# Substitutions in a minibinder against a YdhG-like protein

The target is a bacterial YdhG-like domain-containing protein.

Target sequence: MTPSEQIDDYIAALTDWRGPILAKVRKAFLAADPAMVEQWKYMGSPVWERSGVIAVGNAHKDKVKLTFSHGAALDDPDKLFNNCNGKVWKAIDIHEGDDVDAAALQALIGRAIAFNLTKVKAKK

Starting binder sequence: QKGYELRKYEGKKVPVYVIIAENKKEFEEAYKKYRPPISIFYKEDDEMYFVNYYYDGGWDLEDFETLEEALDFVEKFIKKHQ

A model of the two together, with the target as the first chain:
């Protein structure tokens, strides 16, 4: 089973509000870059990669959490990050009834991609 | 010799086993064998310790500057949730 098929199954198993929300989030990741790679990592989590991890998505009972691997390094003018417990990785907690601003999310993803591409260039 | 440690903690009903691995590769190898609900590993790229744990119906990931901070989080988490 490919990572994308595992993510398909993961989203389909979420028969409440979390399923459509995670599907909308997934669309934003894939729309941000045609070279975006889907992975299944961290023991059962959707992962989006572009020259390294961009973000990890998880569904919990009361939220969908998007954790950005370099969130502390990203400009966040739309104030999407609302879970800053981590030092480097920062998260967006989405609760039932929250609206997901797909354009703002895709812009943040674009900044995360740019950051990862800069890291790769620095090591040549 | 192993690049990981399996540490036993007191849970509310049963013991909780935690993997503490030198890096992500060793964590993944240990996970194949033990499948613990909580693991700590060091990620060289980030120079941070990560806790990968199951919480409230899903997996989660949290980063810490030191092993001591990661262990403190795990201990508090087990007392509260396990």
């Amino acid at each position: 089973m490919t990572p994308s098929e595992q993510i398909d199954d993961y989203i389909a198993a979420l028969t409440d509000w979390r399923g459509p929300i995670l599907a909308k989030v997934r669309k934003a990741f894939l729309a941000a870059d045609p070279a975006m790679v889907e992975q299944w990592k961290y023991m059962g989590s959707p992962v989006w990669e572009r020259s390294g991890v961009i973000a990890v998505g998880n569904a919990h009972k009361d939220k969908v959490k998007l954790t950005f691997s370099h969130g502390a390094a990203l400009d966040d003018p739309d104030k999407l990050f609302n879970n800053c417990n981590g030092k480097v990785w920062k998260a967006i907690d989405i609760h039932e009834g929250d609206d997901v601003d797909a354009a703002a999310l895709q812009a943040l993803i674009g900044r995360a991609i740019a950051f990862n591409l800069t890291k790769v260039k620095a090591k040549k | 010799q192993k690049g990981y440690e399996l540490r036993k903690y007191e849970g509310k009903k049963v013991p909780v086993y935690v993997i503490i691995a030198e890096n992500k590769k060793e964590f993944e190898e240990a996970y194949k064998k033990y499948r613990p609900p909580i693991s700590i590993f060091y990620k060289e790229d980030d120079e941070m310790y990560f806790v990968n744990y199951y919480y409230d119906g899903g997996w989660d990931l949290e980063d810490f500057e030191t092993l001591e901070e990661a262990l403190d989080f795990v201990e508090k988490f087990i007392k509260k949730h396990q």

All structures and binding outcomes here are computed predictions rather than measurements.

1. Would Tyr55Trp in the binder help or hurt the interaction with the target? Result: Neither, really, by prediction. On binder strand 4, tyrosine only grazes target His60. The variant makes a backbone hydrogen bond to that histidine without clear benefit, so the starting sequence remains the working design.

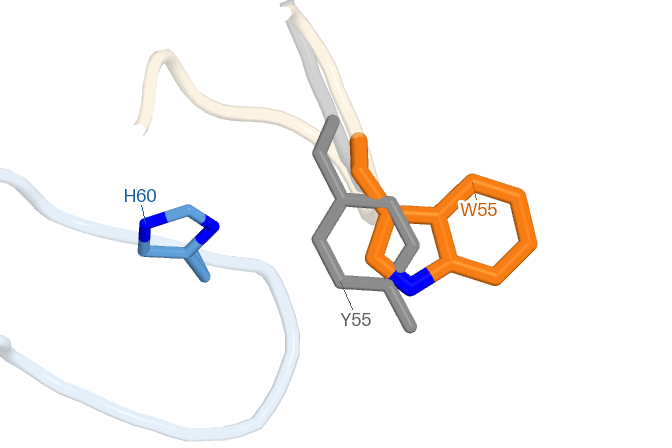
Tyr55Trp beside target His60, with the old side chain gray, the new one orange and target residues blue. The close-ups each come from a single predicted structure, whose polar contacts are dashed; the text goes by what most predictions agree on, which may be fewer bonds.

2. Is the Tyr31Ile/Trp59Asn variant predicted to be the better binder? Result: No, comparable, and it is set aside. On helix 1, isoleucine preserves tyrosine's contact with target Met43. On strand 5, asparagine gives up tryptophan's packing against target Met43 and Gly44 but hydrogen-bonds to Ser45 and the Tyr42 backbone, perhaps compensating.

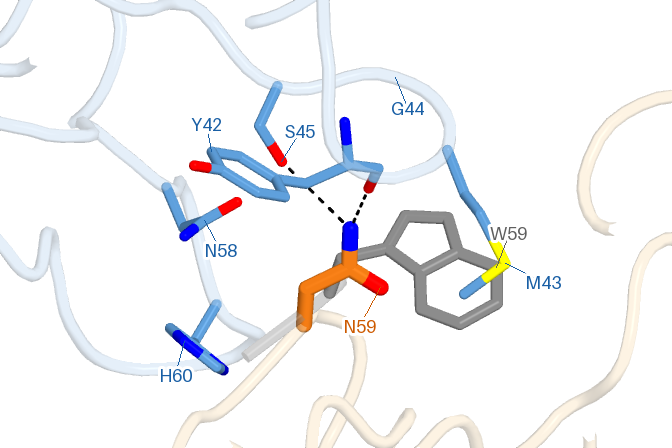
Trp59Asn with target Tyr42 through Ser45, Asn58 and His60.

3. How does Asp63Glu change binding? Result: It leaves predicted binding as is and is not kept. On strand 5, either acid hydrogen-bonds to the target backbone at Lys87 and Val88. The longer glutamate touches more of that loop, apparently to no advantage.

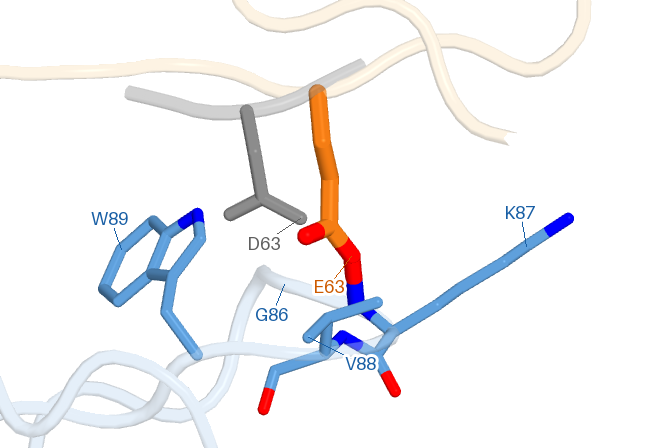
Asp63Glu with target Gly86, Lys87, Val88 and Trp89.

4. Would Asp56Asn help or hurt? Result: It is predicted to help, and joins the working design. Aspartate in this binder loop lies near the like charge of target Asp62. Neutral asparagine hydrogen-bonds to Asp62, contacts target His60 and retains the backbone bond with target Lys61. Replacing repulsion with a hydrogen bond plausibly explains the gain.

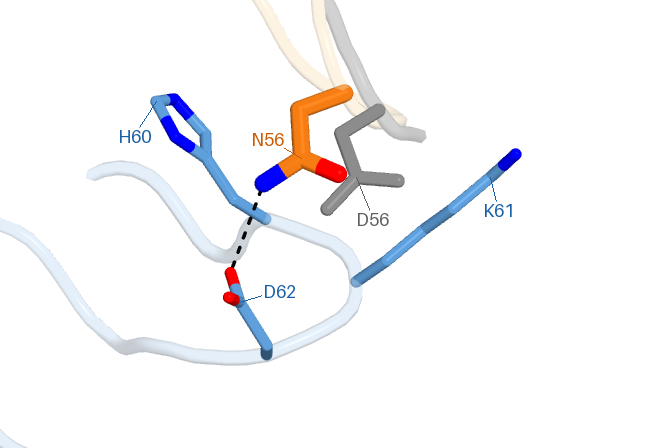
Asp56Asn with target His60, Lys61 and Asp62.

5. Is Trp59Ile/Asp63Val expected to bind better than the working design? Result: No, worse, so it is dropped. Isoleucine still rests against target Met43 but cannot supply tryptophan's hydrogen bond to its backbone. Valine touches target Trp89 but loses aspartate's bonds to the Lys87 and Val88 backbone. Either substitution could be responsible.

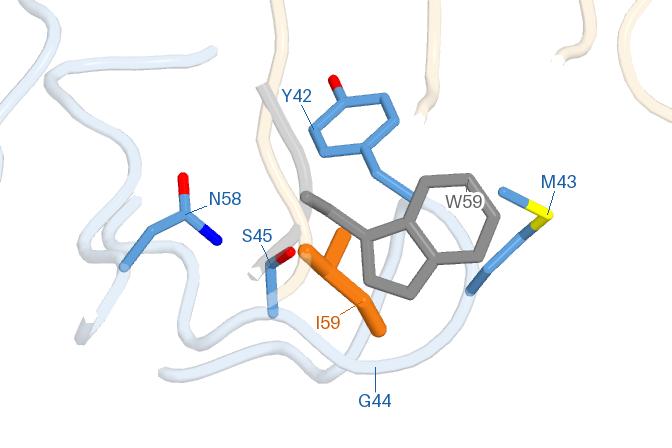
Trp59Ile with target Tyr42 through Ser45 and Asn58.

6. What does Glu28Arg/Asp60Tyr do to binding? Result: It severely erodes predicted binding and is rejected. Beforehand, binder Glu28 skims target Met43, while binder Asp60 lies against target His60 and forms a salt bridge with Lys65. The variant cannot be placed reliably on the target, and this round alone cannot divide the blame.

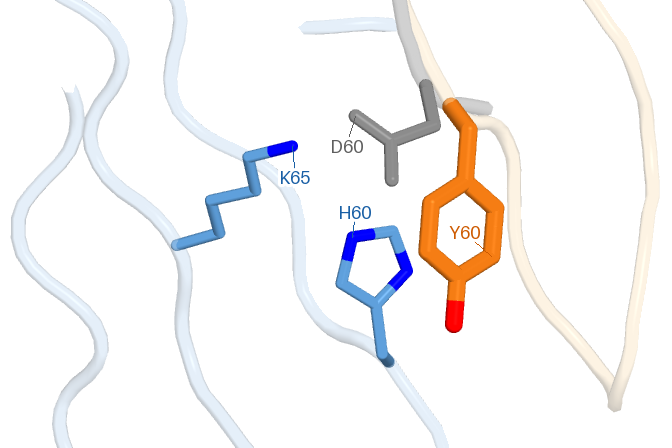
Asp60Tyr with target His60 and Lys65.

7. Would Glu28Gln strengthen or weaken the interaction? Result: Neither, in the model, so glutamate stays. This helix 1 residue has only marginal contact with target Met43, and glutamine finds no consistent partner. The negative charge seems dispensable here.

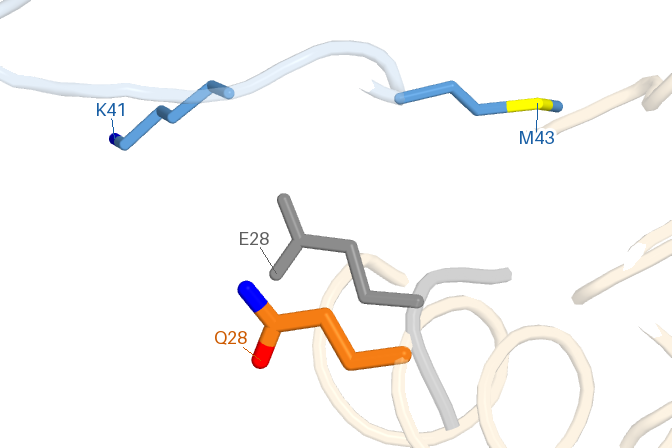
Glu28Gln near target Lys41 and Met43.

8. Is Glu28Ile predicted to make a better binder? Result: No, a comparable one, and it is not retained. Like glutamate, isoleucine scarcely reaches target Met43, so its hydrophobic surface seems to go unused. Binder Lys24 also loses contact with target Tyr42.

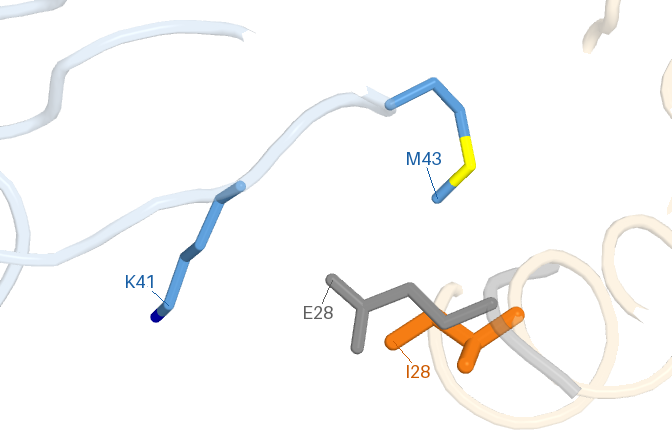
Glu28Ile near target Lys41 and Met43.

9. How does Glu65Asp affect binding? Result: Computed binding stays about level, and the working design is unchanged. The shorter acid keeps this binder loop against target Lys87 and adds a salt bridge to it. Competition from water may limit that bridge's value.

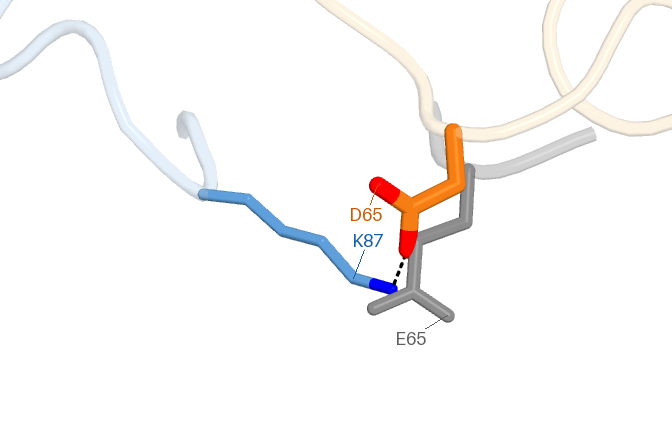
Glu65Asp beside target Lys87.

10. Would Asp60Tyr alone help or hurt? Result: It is predicted to hurt greatly and is discarded. As in round 6, no dependable bound arrangement emerges, so Glu28Arg is not needed for the damage. Tyrosine on strand 5 cannot replace aspartate's salt bridge to target Lys65, and its ring may crowd target His60.

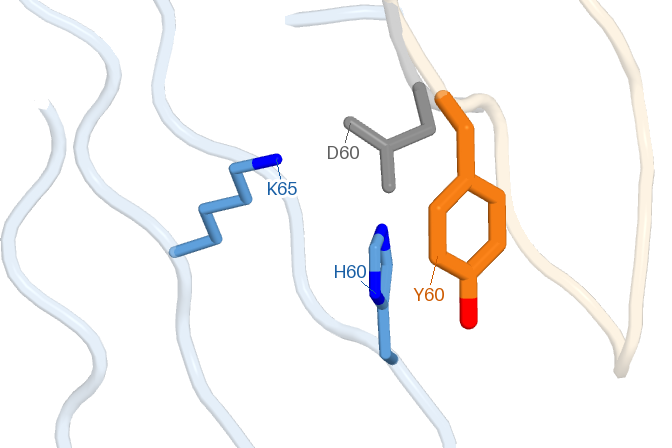
Asp60Tyr overlaid on the earlier design's pose, with target His60 and Lys65.

11. Is the Asp46Thr variant the better binder? Result: Yes, predicted better, and it is carried forward. Aspartate in this binder loop only brushes target His70 and Val88, whereas threonine settles against Val88, whose nonpolar side chain probably suits its methyl group. Binder helix 1 also gains contacts with target Lys41, Tyr42 and Met43.

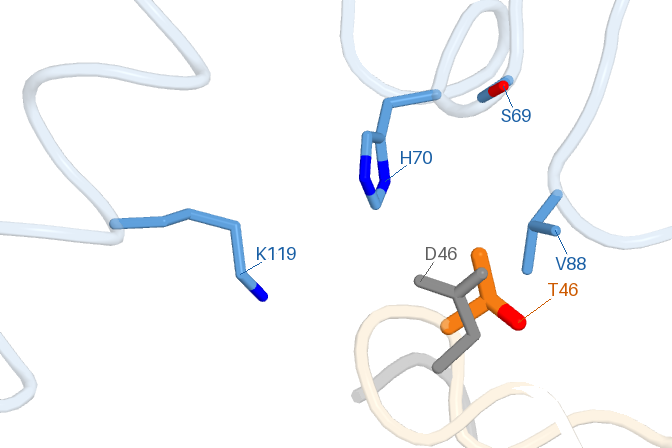
Asp46Thr with target Ser69, His70, Val88 and Lys119.

12. How does Asp63Phe alter binding? Result: It sharply erodes predicted binding, so aspartate stays. The ring meets target Thr67 and Trp89 but cannot hydrogen-bond to the backbone of Lys87 and Val88, a likely cause of the decline. Binder Lys24 loses contacts too.

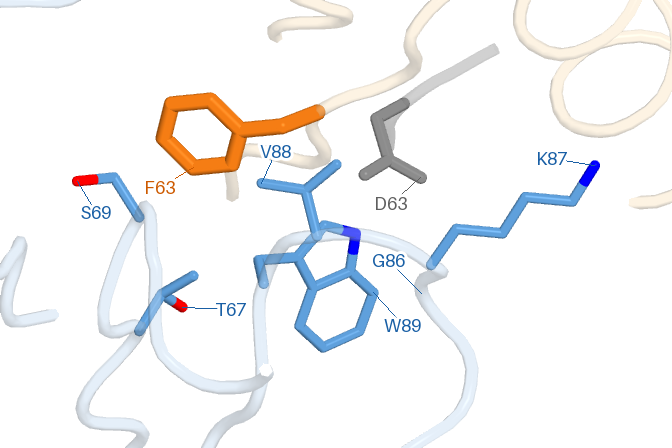
Asp63Phe with target Thr67, Ser69 and Gly86 through Trp89.

13. Would Glu65His help or hurt the interaction? Result: Neither, by prediction, and it is left out. Histidine leans on target Lys87, which glutamate now hardly reaches. Together with round 9, this suggests that closer contact from this position adds little.

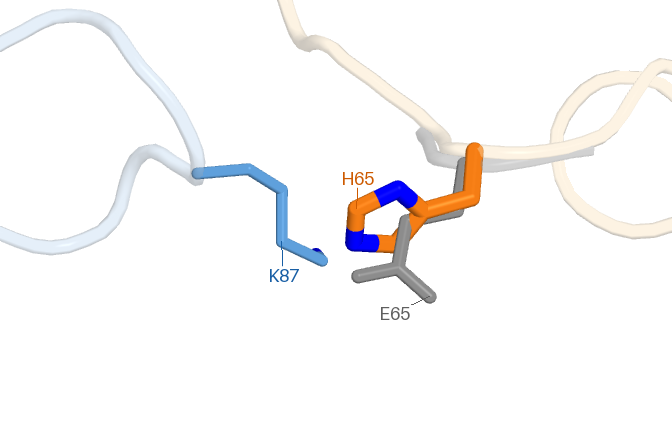
Glu65His beside target Lys87.

14. Is Asp63Gln predicted to improve on the working design? Result: No, it is predicted worse and is dropped. Glutamine contacts target Val88 and Trp89 but lacks the bonds to the Lys87 and Val88 backbone. Similarly sized glutamate keeps them in round 3, suggesting that this target loop prefers a carboxylate.

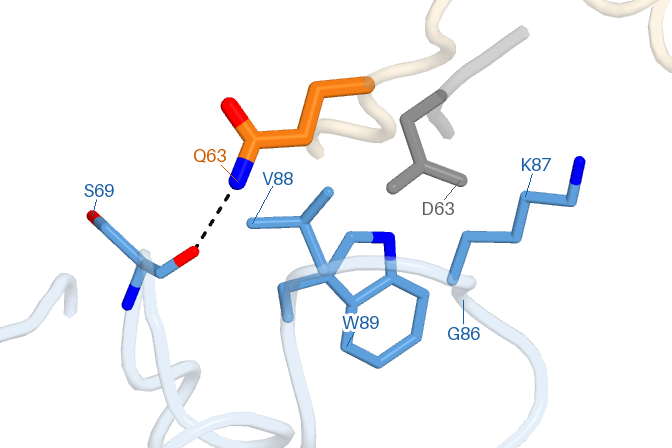
Asp63Gln with target Ser69 and Gly86 through Trp89.

15. What does Lys24Leu/Tyr31Ile do to binding? Result: It greatly boosts predicted binding, and both substitutions are kept. Leucine removes a positive charge near target Lys41 and stays against Tyr42, though without lysine's hydrogen bond. Isoleucine maintains contact with target Met43, whose backbone now bonds to binder Arg35 instead of Tyr31 and Trp59. Relief of repulsion may contribute, but neither substitution is tested alone.

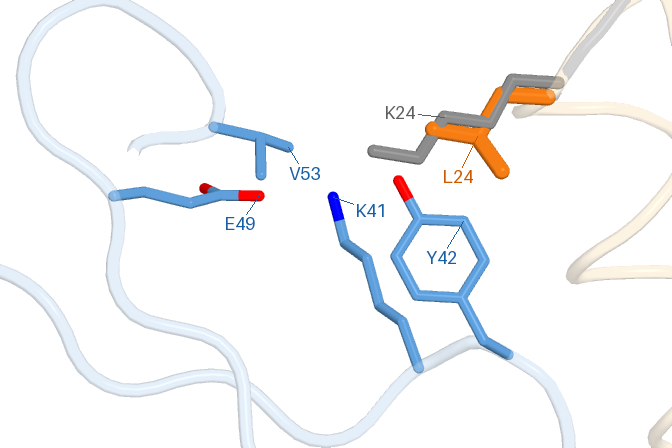
Lys24Leu with target Lys41, Tyr42, Glu49 and Val53.

16. Would Lys43Asp help or hurt? Result: Help, according to the prediction, and it enters the working design. On binder strand 3, lysine makes only glancing contact with target Tyr42 and Ser69, and aspartate has no persistent partner. The contacts do not explain this gain.

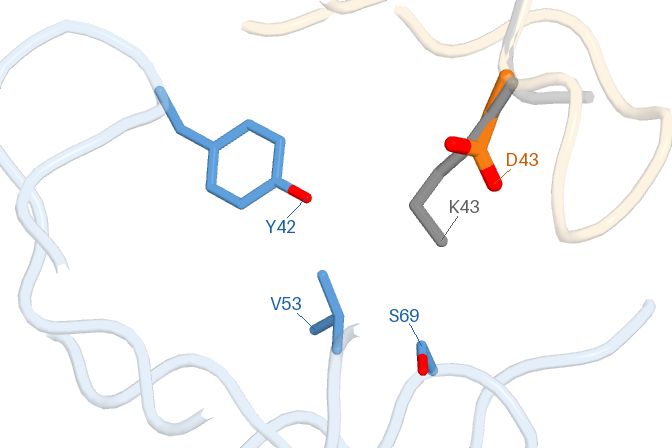
Lys43Asp with target Tyr42, Val53 and Ser69.

17. Is Phe27Ala/Ile31Tyr expected to be the better binder? Result: No, comparable, and it is not adopted. Alanine largely surrenders phenylalanine's contact with target Met43, while tyrosine, like isoleucine, lies against it. Binder Glu28 gains contact with that methionine as binder Arg35 lets go, so the changes may offset one another.

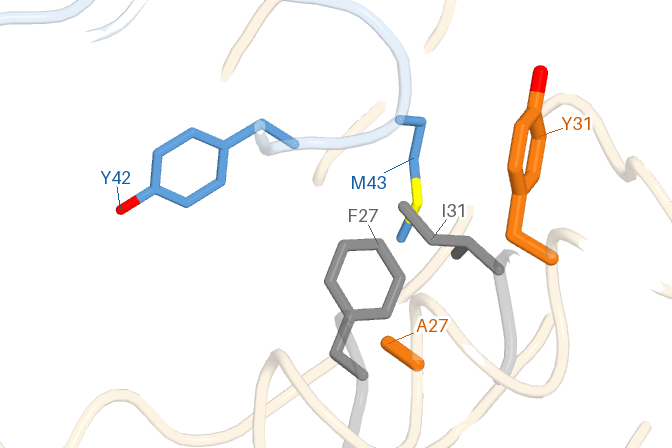
Phe27Ala/Ile31Tyr with target Tyr42 and Met43.

18. How does Met48Arg change binding? Result: It strongly erodes predicted binding and is rejected. From strand 4, either side chain contacts target Lys87 and Val88, but binder Asp63 loses its packing against target Gly86. A positive charge probably fits poorly beside a lysine and a nonpolar valine.

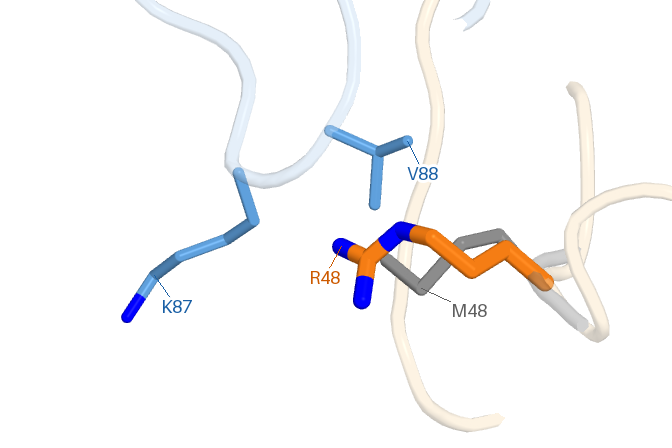
Met48Arg with target Lys87 and Val88.

The best design overall carries Lys24Leu/Tyr31Ile/Lys43Asp/Asp46Thr/Asp56Asn and is predicted to bind far better than the start.

Final sequence: QKGYELRKYEGKKVPVYVIIAENLKEFEEAIKKYRPPISIFYDEDTEMYFVNYYYNGGWDLEDFETLEEALDFVEKFIKKHQ

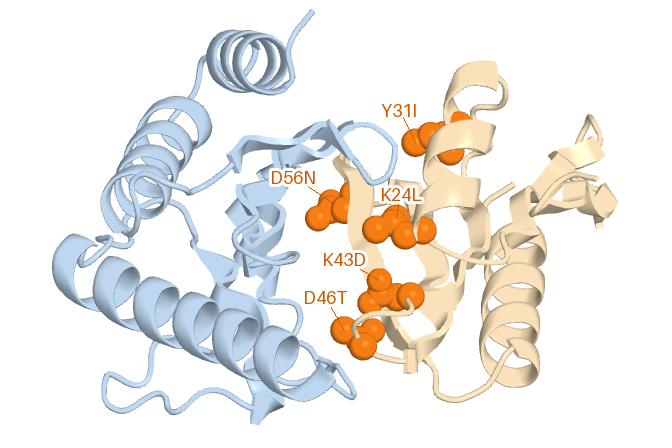
The final complex, with the target pale blue, the binder pale orange and side chains that differ from the start as orange spheres.

Against this target, the predictions favor acidic anchors on binder strand 5: Asp60 facing target Lys65, and aspartate or glutamate at 63 to bond with the target backbone at Lys87 and Val88. They also favor binder Met48 and Thr46 against target Val88, neutral Asn56 beside target Asp62 and, for unclear reasons, binder Asp43. Nonpolar Leu24 and Ile31 on the binder are favored as a pair over target Tyr42 and Met43, while binder positions 28 and 65 appear tolerant.

The predictions argue against tyrosine at binder position 60, uncharged replacements at 63, and like charges next to target Asp62, Lys87 and probably Lys41.